# Nanobody changes against an ASCH domain-containing protein

The target, an ASCH domain-containing protein from Chlorobiaceae: MDFSEFVLAFHEQIKVGSIFRNPKKGDSTVMSVKNGKVRYKREESNFYISIEVLYQAYSTFIGRKMSTKDLKAYKPEIFDQNGTPPGHGCNTTFLLCVLVEMNLARSIEGKGVSGDPFFVIIDSY

The starting nanobody: EVQLLESGGGLVQAGDSLRLSCAASGRTSSIKTMGWFRQAPGKEREFVAAIRLIRGSTYYADSVKGRFTISRDNAKNTVYLQMNSLKPEDTAIYYCAAIRAIITTPDIRDSDIDYWGQGTQVTVSS

The two are predicted to dock like this:
């Protein structure tokens, strides 16, 4: 789907107050969606990611496997706490959860360990 | 509060089919996922199947894949478990379960559950 379609689908399917069960442990709660940016809370910390960045990752990996490792390499300033400037690793699993909820991927797979990171296969249709 | 009421359990023979129902009442709009767990005598309660209510995505334990099908009727706030090709090993108390969080992995644990039903007995004789 194109960006305009993705934004409309996102607003329809991802609501403020939505609680995602993270693949390893804990929850991510959508706190606000304002000016094209999502604020979500994980434990006591808030994180931000733009809907545009979610789309850019989706469109780049459409029809392919996309892991948390792939995301850190793709945009370390968003996804990698060791990036320059540093991003946040929590953004990787949040994106995976969003794509599964939007039915753009079936489920999060992998064990979330070195050599077997969490991943999705993004549907091409 | 949410209340879950299971029905459809019973005694059947191996190879038979059975359909369980679970009706949710109360503040059902907060429920994102519903499913089934089971507990056989002397064993821990284990995951069987789950369905995301809005999206319709399904998850199954490996032991029931291809034999059991979970479905939903959102108008009735009800989920169903169609159990085909039943085996004596399927004998258990089947519990309906409801979750307020969105589940995105196939690994659904007892600790993920916010509401439990009282359970319905399924007995499969050989």
């Amino acid at each position: 789907m194109d960006f305009s379609e993705f934004v409309l689908a996102f607003h329809e399917q991802i609501k403020v107050g939505s609680i995602f069960r993270n693949p390893k442990k804990g929850d991510s709660t959508v706190m606000s969606v304002k000016n094209g940016k999502v604020r979500y809370k994980r434990e006591e910390s808030n994180f931000y990611i733009s809907i545009e960045v979610l789309y850019q990752a989706y469109s780049t990996f459409i029809g392919r496997k996309m892991s948390t490792k792939d995301l850190k390499a793709y945009k370390p300033e968003i996804f990698d706490q060791n990036g320059t400037p540093p991003g946040h690793g929590c953004n990787t699993t949040f994106l995976l959860c969003v794509l599964v909820e939007m039915n753009l991927a079936r489920s999060i797979e992998g064990k979330g360990v070195s050599g077997d990171p969490f991943f999705v296969i993004i549907d091409s249709y | 509060e949410v209340q879950l009421l299971e029905s459809g359990g019973g005694l059947v023979q191996a190879g038979d089919s059975l359909r369980l129902s679970c009706a949710a009442s109360g503040r059902t709009s907060s429920i994102k996922t519903m499913g089934w767990f089971r507990q056989a005598p002397g064993k821990e309660r284990e995951f069987v199947a789950a369905i995301r209510l809005i999206r319709g995505s399904t998850y199954y334990a490996d032991s029931v894949k291809g034999r059991f099908t979970i479905s939903r009727d959102n108008a009735k706030n009800t989920v169903y478990l169609q159990m085909n090709s039943l085996k004596p090993e399927d004998t258990a108390i089947y519990y309906c379960a409801a979750i307020r969080a969105i589940i995105t992995t196939p690994d659904i644990r007892d600790s993920d559950i916010d509401y439990w039903g009282q359970g319905t007995q399924v007995t499969v004789s050989s």

The site spans a target strand carrying Ile19, Phe20 and Arg21, a helix carrying Cys97, Val100 and Glu101, and loops that include Asn103 and Ile108. The nanobody approaches with its CDR2 and CDR3 loops. Numbering is sequential along each chain, with no antibody scheme.

Nothing here is measured: structures and outcomes are all computed. Each variant is compared with the baseline, the best design so far.

## R109P

What does proline do at CDR3 position 109?

Prediction: Binding is greatly reduced. Binder Arg109 only grazes target Arg21 and Lys24, and the variant has no reliable pose. Proline's rigid backbone may distort the loop.

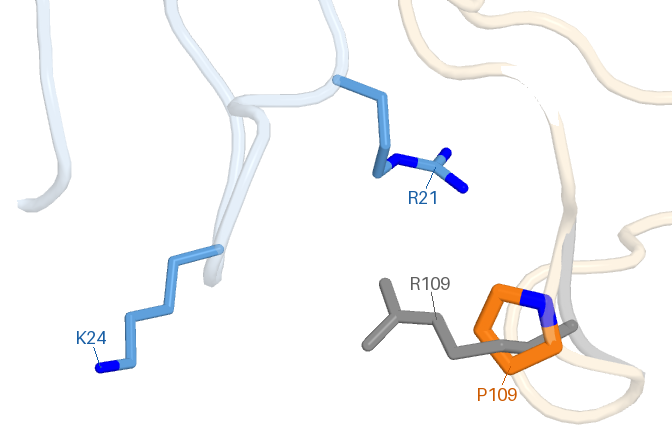
R109P near target Arg21 and Lys24, with the old side chain gray, the new one orange and target residues blue. These views use one predicted model apiece and draw its polar contacts as dashes; only those that persist from model to model count as bonds in the text.

## R55I and I99L

How do isoleucine in CDR2 and leucine in CDR3 fare?

Prediction: The variant ranks far worse, with no dependable pose. Binder Arg55 had hydrogen-bonded to the target's Glu101 backbone, which an isoleucine side chain cannot do. Binder Ile99 only brushed target Arg21. Either change could be responsible.

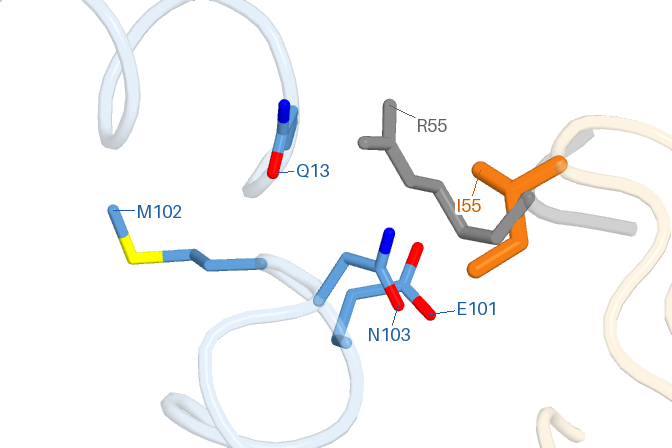
R55I with target Glu101 and Asn103.

## R55Y

Can tyrosine stand in for this arginine?

Prediction: Binding is reduced. Binder Tyr55 hydrogen-bonds to target Gln13 and rests against Met102 and Asn103, but gives up the Glu101 backbone bond. Losing positive charge near that glutamate may outweigh the new contacts.

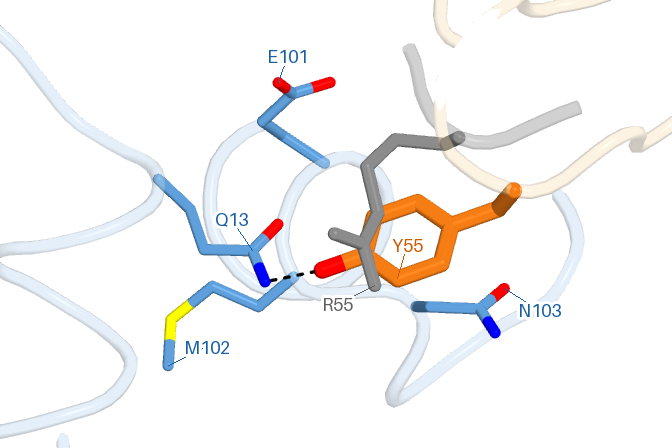
R55Y with target Gln13, Glu101, Met102 and Asn103.

## R55G and P106D

What about glycine in CDR2 with aspartate in CDR3?

Prediction: The effect is negative. Binder Gly55 makes no lasting contact, and Asp106, like the proline, only skims target Ile108. The salt bridge from binder Asp112 to target Arg21 also disappears.

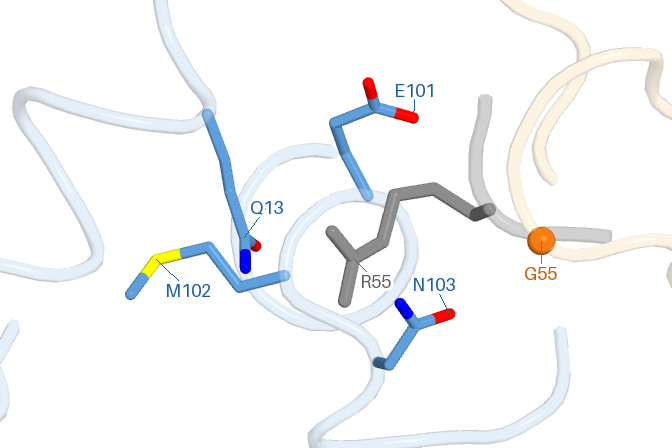
R55G with target Glu101 and Asn103.

## R55L and P106V

What if both positions take branched hydrophobic residues?

Prediction: The pair sharply diminishes binding. Binder Val106 gains a backbone bond with target Ile108, but Leu55 hardly reaches Glu101, and binder Arg52 lets go of target Val100 and Asn103. A loosened CDR2 may be the cost.

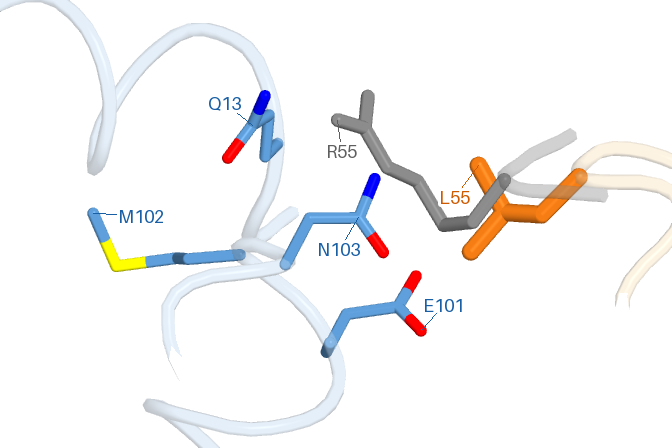
R55L with target Glu101 and Asn103.

## R52Y and P106Y

How does a tyrosine in each loop fare?

Prediction: This ranks far worse, and no convincing pose emerges. Binder Pro106 was peripheral, whereas Arg52 formed a salt bridge with target Glu101. Losing that charge is a plausible cause, though untested alone.

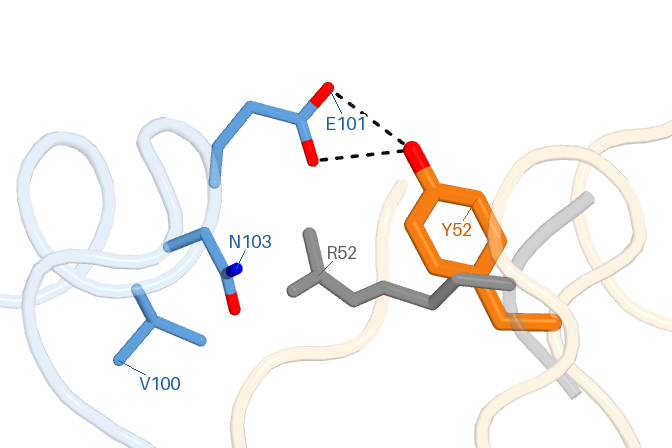
R52Y with target Val100, Glu101 and Asn103.

## A101F and D112I

What happens when CDR3 becomes more hydrophobic?

Prediction: Binding is greatly reduced, leaving the pose uncertain. Binder Ala101 lay against target Ile19 and Arg21, where a ring may not fit. Ile112 also removes a charge that paired with Arg21.

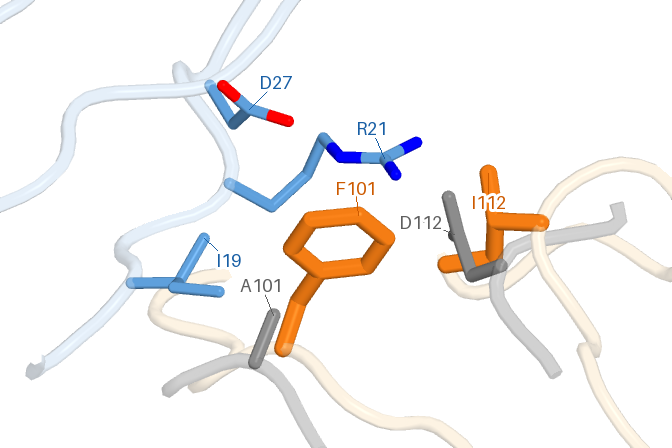
A101F and D112I with target Ile19, Arg21 and Asp27.

## S57A and Y59F

Do two CDR2 hydroxyl groups matter?

Prediction: Binding is essentially unchanged. Binder position 57 loses its hydrogen bond to target Asn103, and 59 its faint contacts. Binder Arg55 now bonds to Asn103, perhaps compensating.

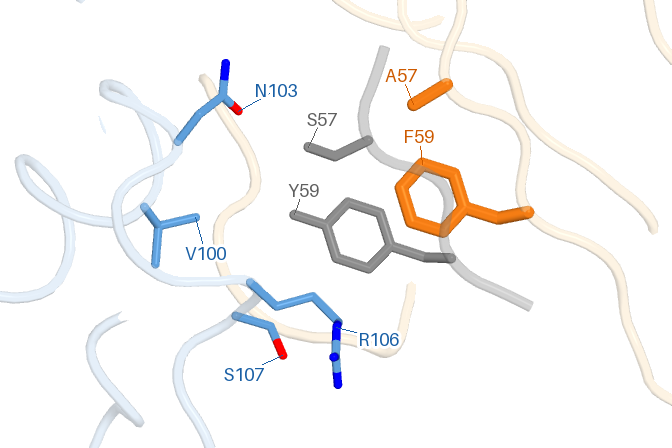
S57A and Y59F with target Val100, Asn103, Arg106 and Ser107.

## I102T and R109E

How does CDR3 respond to threonine and a reversed charge?

Prediction: The effect is strongly negative, with no trustworthy pose. Binder Ile102 had paired its backbone with target Ile19 and Arg21 while pressing on Phe20. Threonine offers less hydrophobic surface, and Glu109 reverses a charge near target Lys24; either may matter.

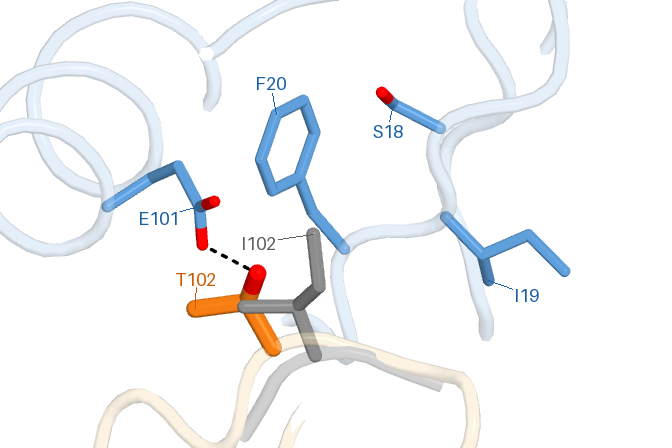
I102T with target Ile19, Phe20 and Glu101.

## S57D and D112S

What if CDR2 gains an aspartate and CDR3 loses one?

Prediction: The variant ranks about the same. Binder Asp57 makes no stable contact, and Ser112 keeps only the backbone bond to target Arg21. Binder Asp114 takes over the salt bridge, suggesting that the charge at 112 is replaceable.

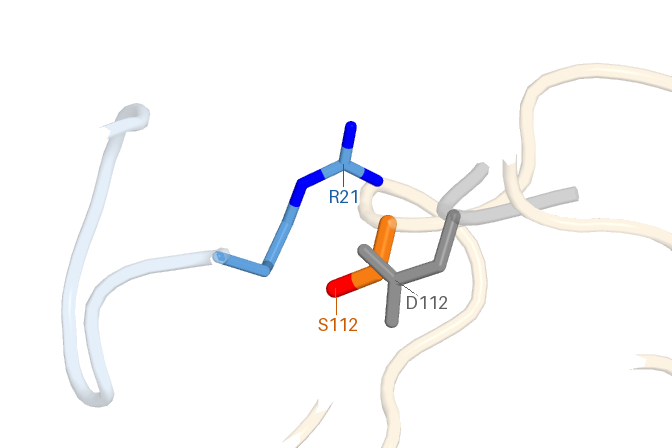
D112S with target Arg21.

## R109Q and D112E

Are milder substitutions in CDR3 tolerated?

Prediction: Binding is reduced. Binder Gln109 drifts out of contact. Glu112 keeps the backbone bond to target Arg21 but, despite its charge, loses the salt bridge and packing.

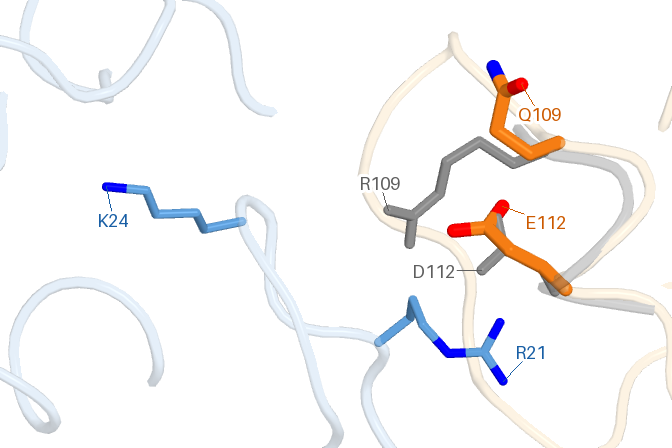
R109Q and D112E with target Arg21 and Lys24.

## T104W

What does tryptophan do in the middle of CDR3?

Prediction: It greatly diminishes binding, and no firm pose remains. Binder Thr104 nestled among target Cys97, Val100 and Ile108, sharing a backbone bond with Ile108. The space is probably too tight for tryptophan.

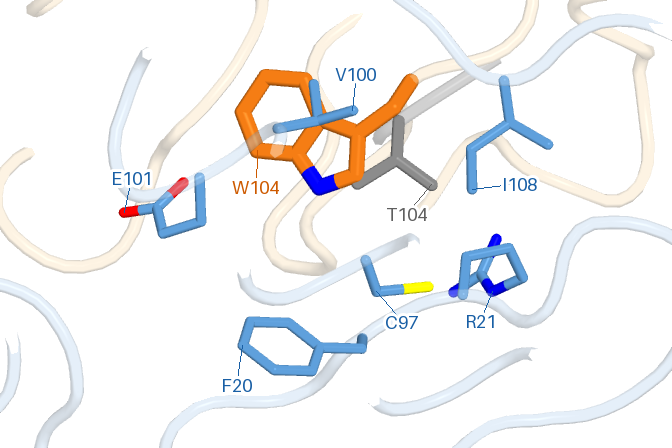
T104W with target Cys97, Val100 and Ile108.

## I103T

Can threonine replace isoleucine at CDR3 position 103?

Prediction: The variant ranks worse. Binder Ile103 leaned on target Arg21, which the smaller threonine scarcely reaches. Arginine's hydrocarbon stem seems to favor a nonpolar neighbor.

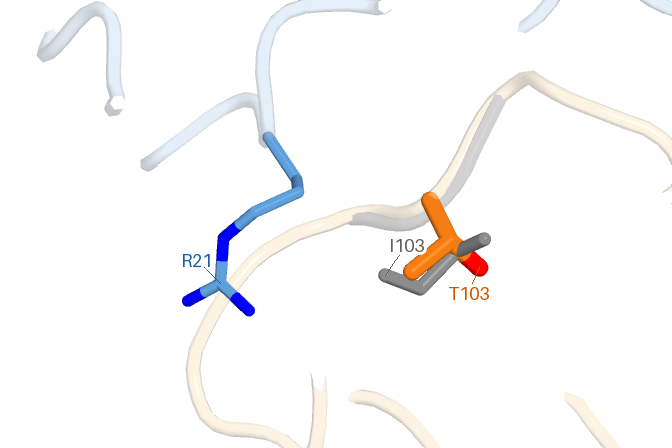
I103T with target Arg21.

## S57R and T105S

What follows from arginine in CDR2 and serine in CDR3?

Prediction: Binding is improved, and this becomes the baseline. Binder Arg57 trades serine's bond with target Asn103 for packing and a backbone bond at Arg106. Binder Ser105 swaps packing on target Pro23 and Ile108 for a bond to Ile108's backbone. Binder Asp114 also pairs with target Arg21. Neither change can be credited alone.

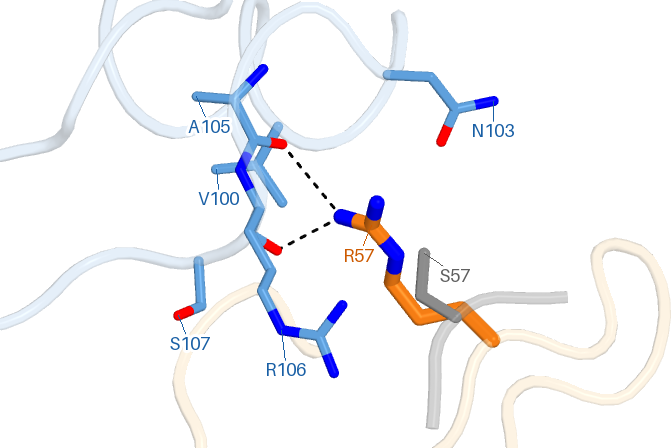
S57R with target Asn103 and Arg106.

## R57S and D112F

What if serine returns to 57 while 112 becomes aromatic?

Prediction: Binding is about unchanged. Binder Ser57 loses the contacts with target Arg106, while Phe112 keeps aspartate's backbone bond and packing at target Arg21. Opposing effects could be cancelling.

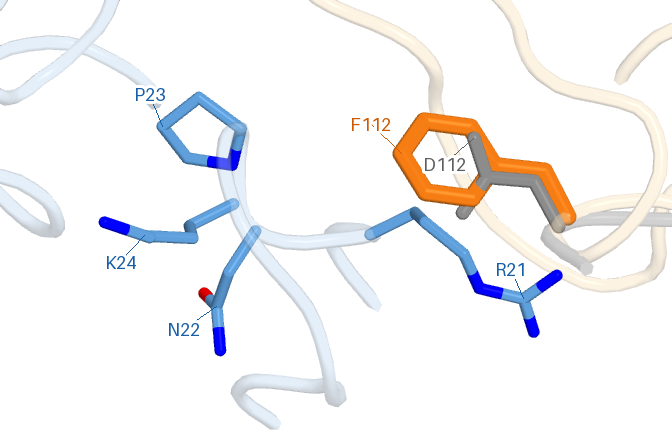
D112F with target Arg21 and Pro23.

## I54R

What does another arginine bring to CDR2?

Prediction: The ranking holds about level. Binder Ile54 had no consistent contact; Arg54 forms a salt bridge with target Glu101 and bonds to Gln13's backbone. These contacts do not explain the flat result, and the change is not kept.

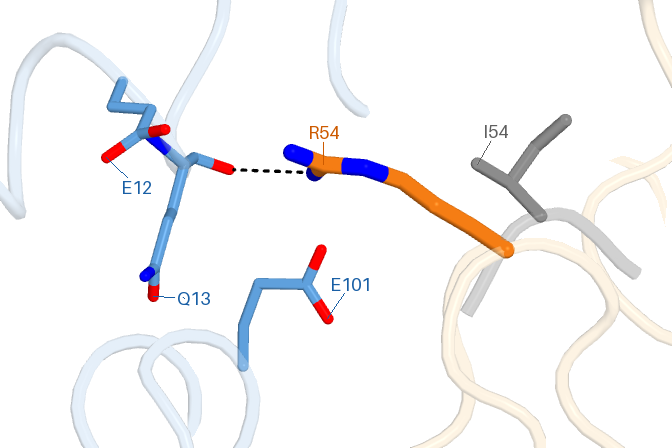
I54R with target Gln13 and Glu101.

## I54R and R55N

And if that arginine has asparagine beside it?

Prediction: The pair boosts binding and is carried forward. Binder Arg54 takes over Arg55's salt bridge and backbone bond with target Glu101, while Asn55 hydrogen-bonds to Asn103. Binder Arg57 also reaches target Val100 and Glu101. Since I54R alone was neutral, R55N matters here, perhaps by relieving crowded positive charges.

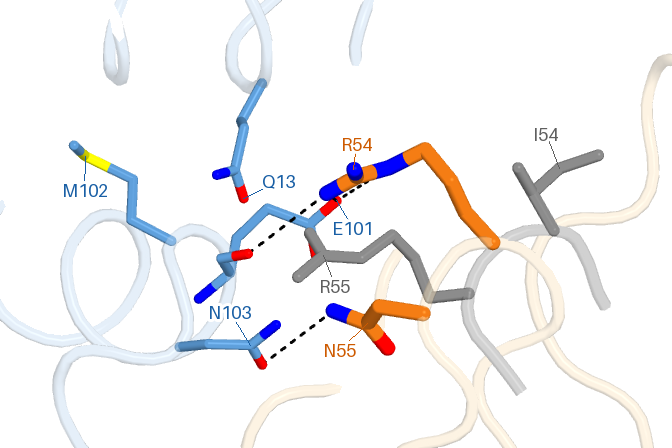
I54R and R55N with target Gln13, Glu101 and Asn103.

## D112F

How does phenylalanine at CDR3 position 112 fare alone?

Prediction: The effect is positive, giving a new baseline. Binder Phe112 retains the backbone bond and packing at target Arg21, where its ring may suit the flat, charged group. Binder Ser105 now also rests on target Ile108, and Arg109 bonds to the target's Pro23 backbone.

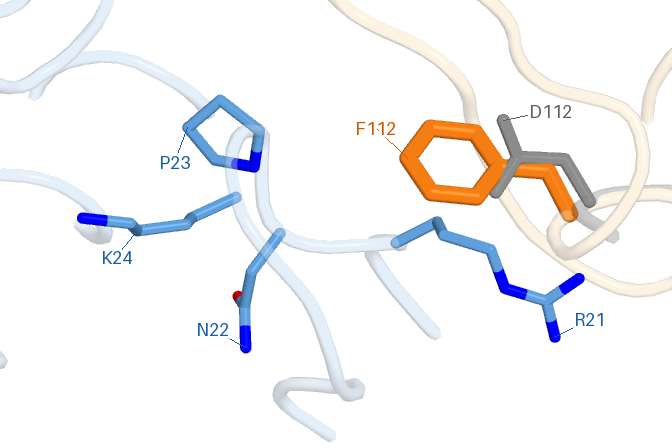
D112F with target Arg21, Pro23 and Lys24.

## The resulting design

The best design carries I54R, R55N, S57R, T105S and D112F. It ranks far better than the start, with a confidently predicted interface.

Its sequence: EVQLLESGGGLVQAGDSLRLSCAASGRTSSIKTMGWFRQAPGKEREFVAAIRLRNGRTYYADSVKGRFTISRDNAKNTVYLQMNSLKPEDTAIYYCAAIRAIITSPDIRDSFIDYWGQGTQVTVSS

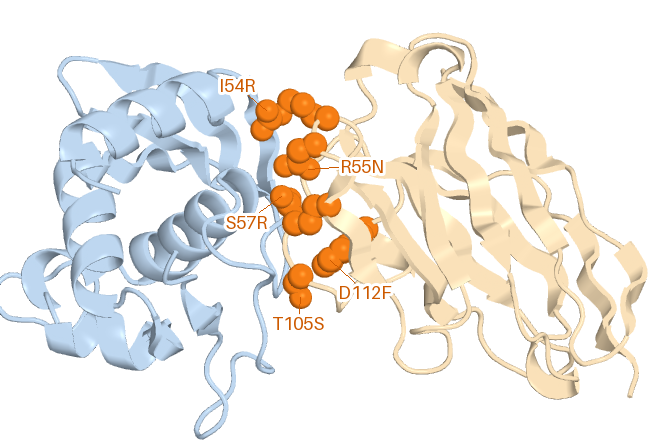
The final complex, with the target pale blue, the binder pale orange and side chains that differ from the start as orange spheres.

## What this target wants

The predictions favor a CDR3 that bonds backbone to backbone, through binder Ile102 with target Ile19 and Arg21, and through Thr104 with target Ile108. They favor compact side chains at binder 101, 104 and 105, and hydrophobic ones at 102 and 103. Around target Arg21, they prefer binder Ile103 and Phe112 for packing, with Asp114 supplying the opposite charge.

In CDR2, they favor positive charge facing target Glu101, from binder arginines 52, 54 and 57. Asparagine suits position 55 when Arg54 is present.

They argue against bulk at binder 104, a polar residue at 103, and removing Arg55 without a nearby replacement. Variants that enlarge binder Ala101 or replace Arg52 or Ile102 also rank far worse, though each has a second change. Finally, they favor keeping binder Arg109: its starting contacts are faint, yet every variant lacking it has reduced predicted binding.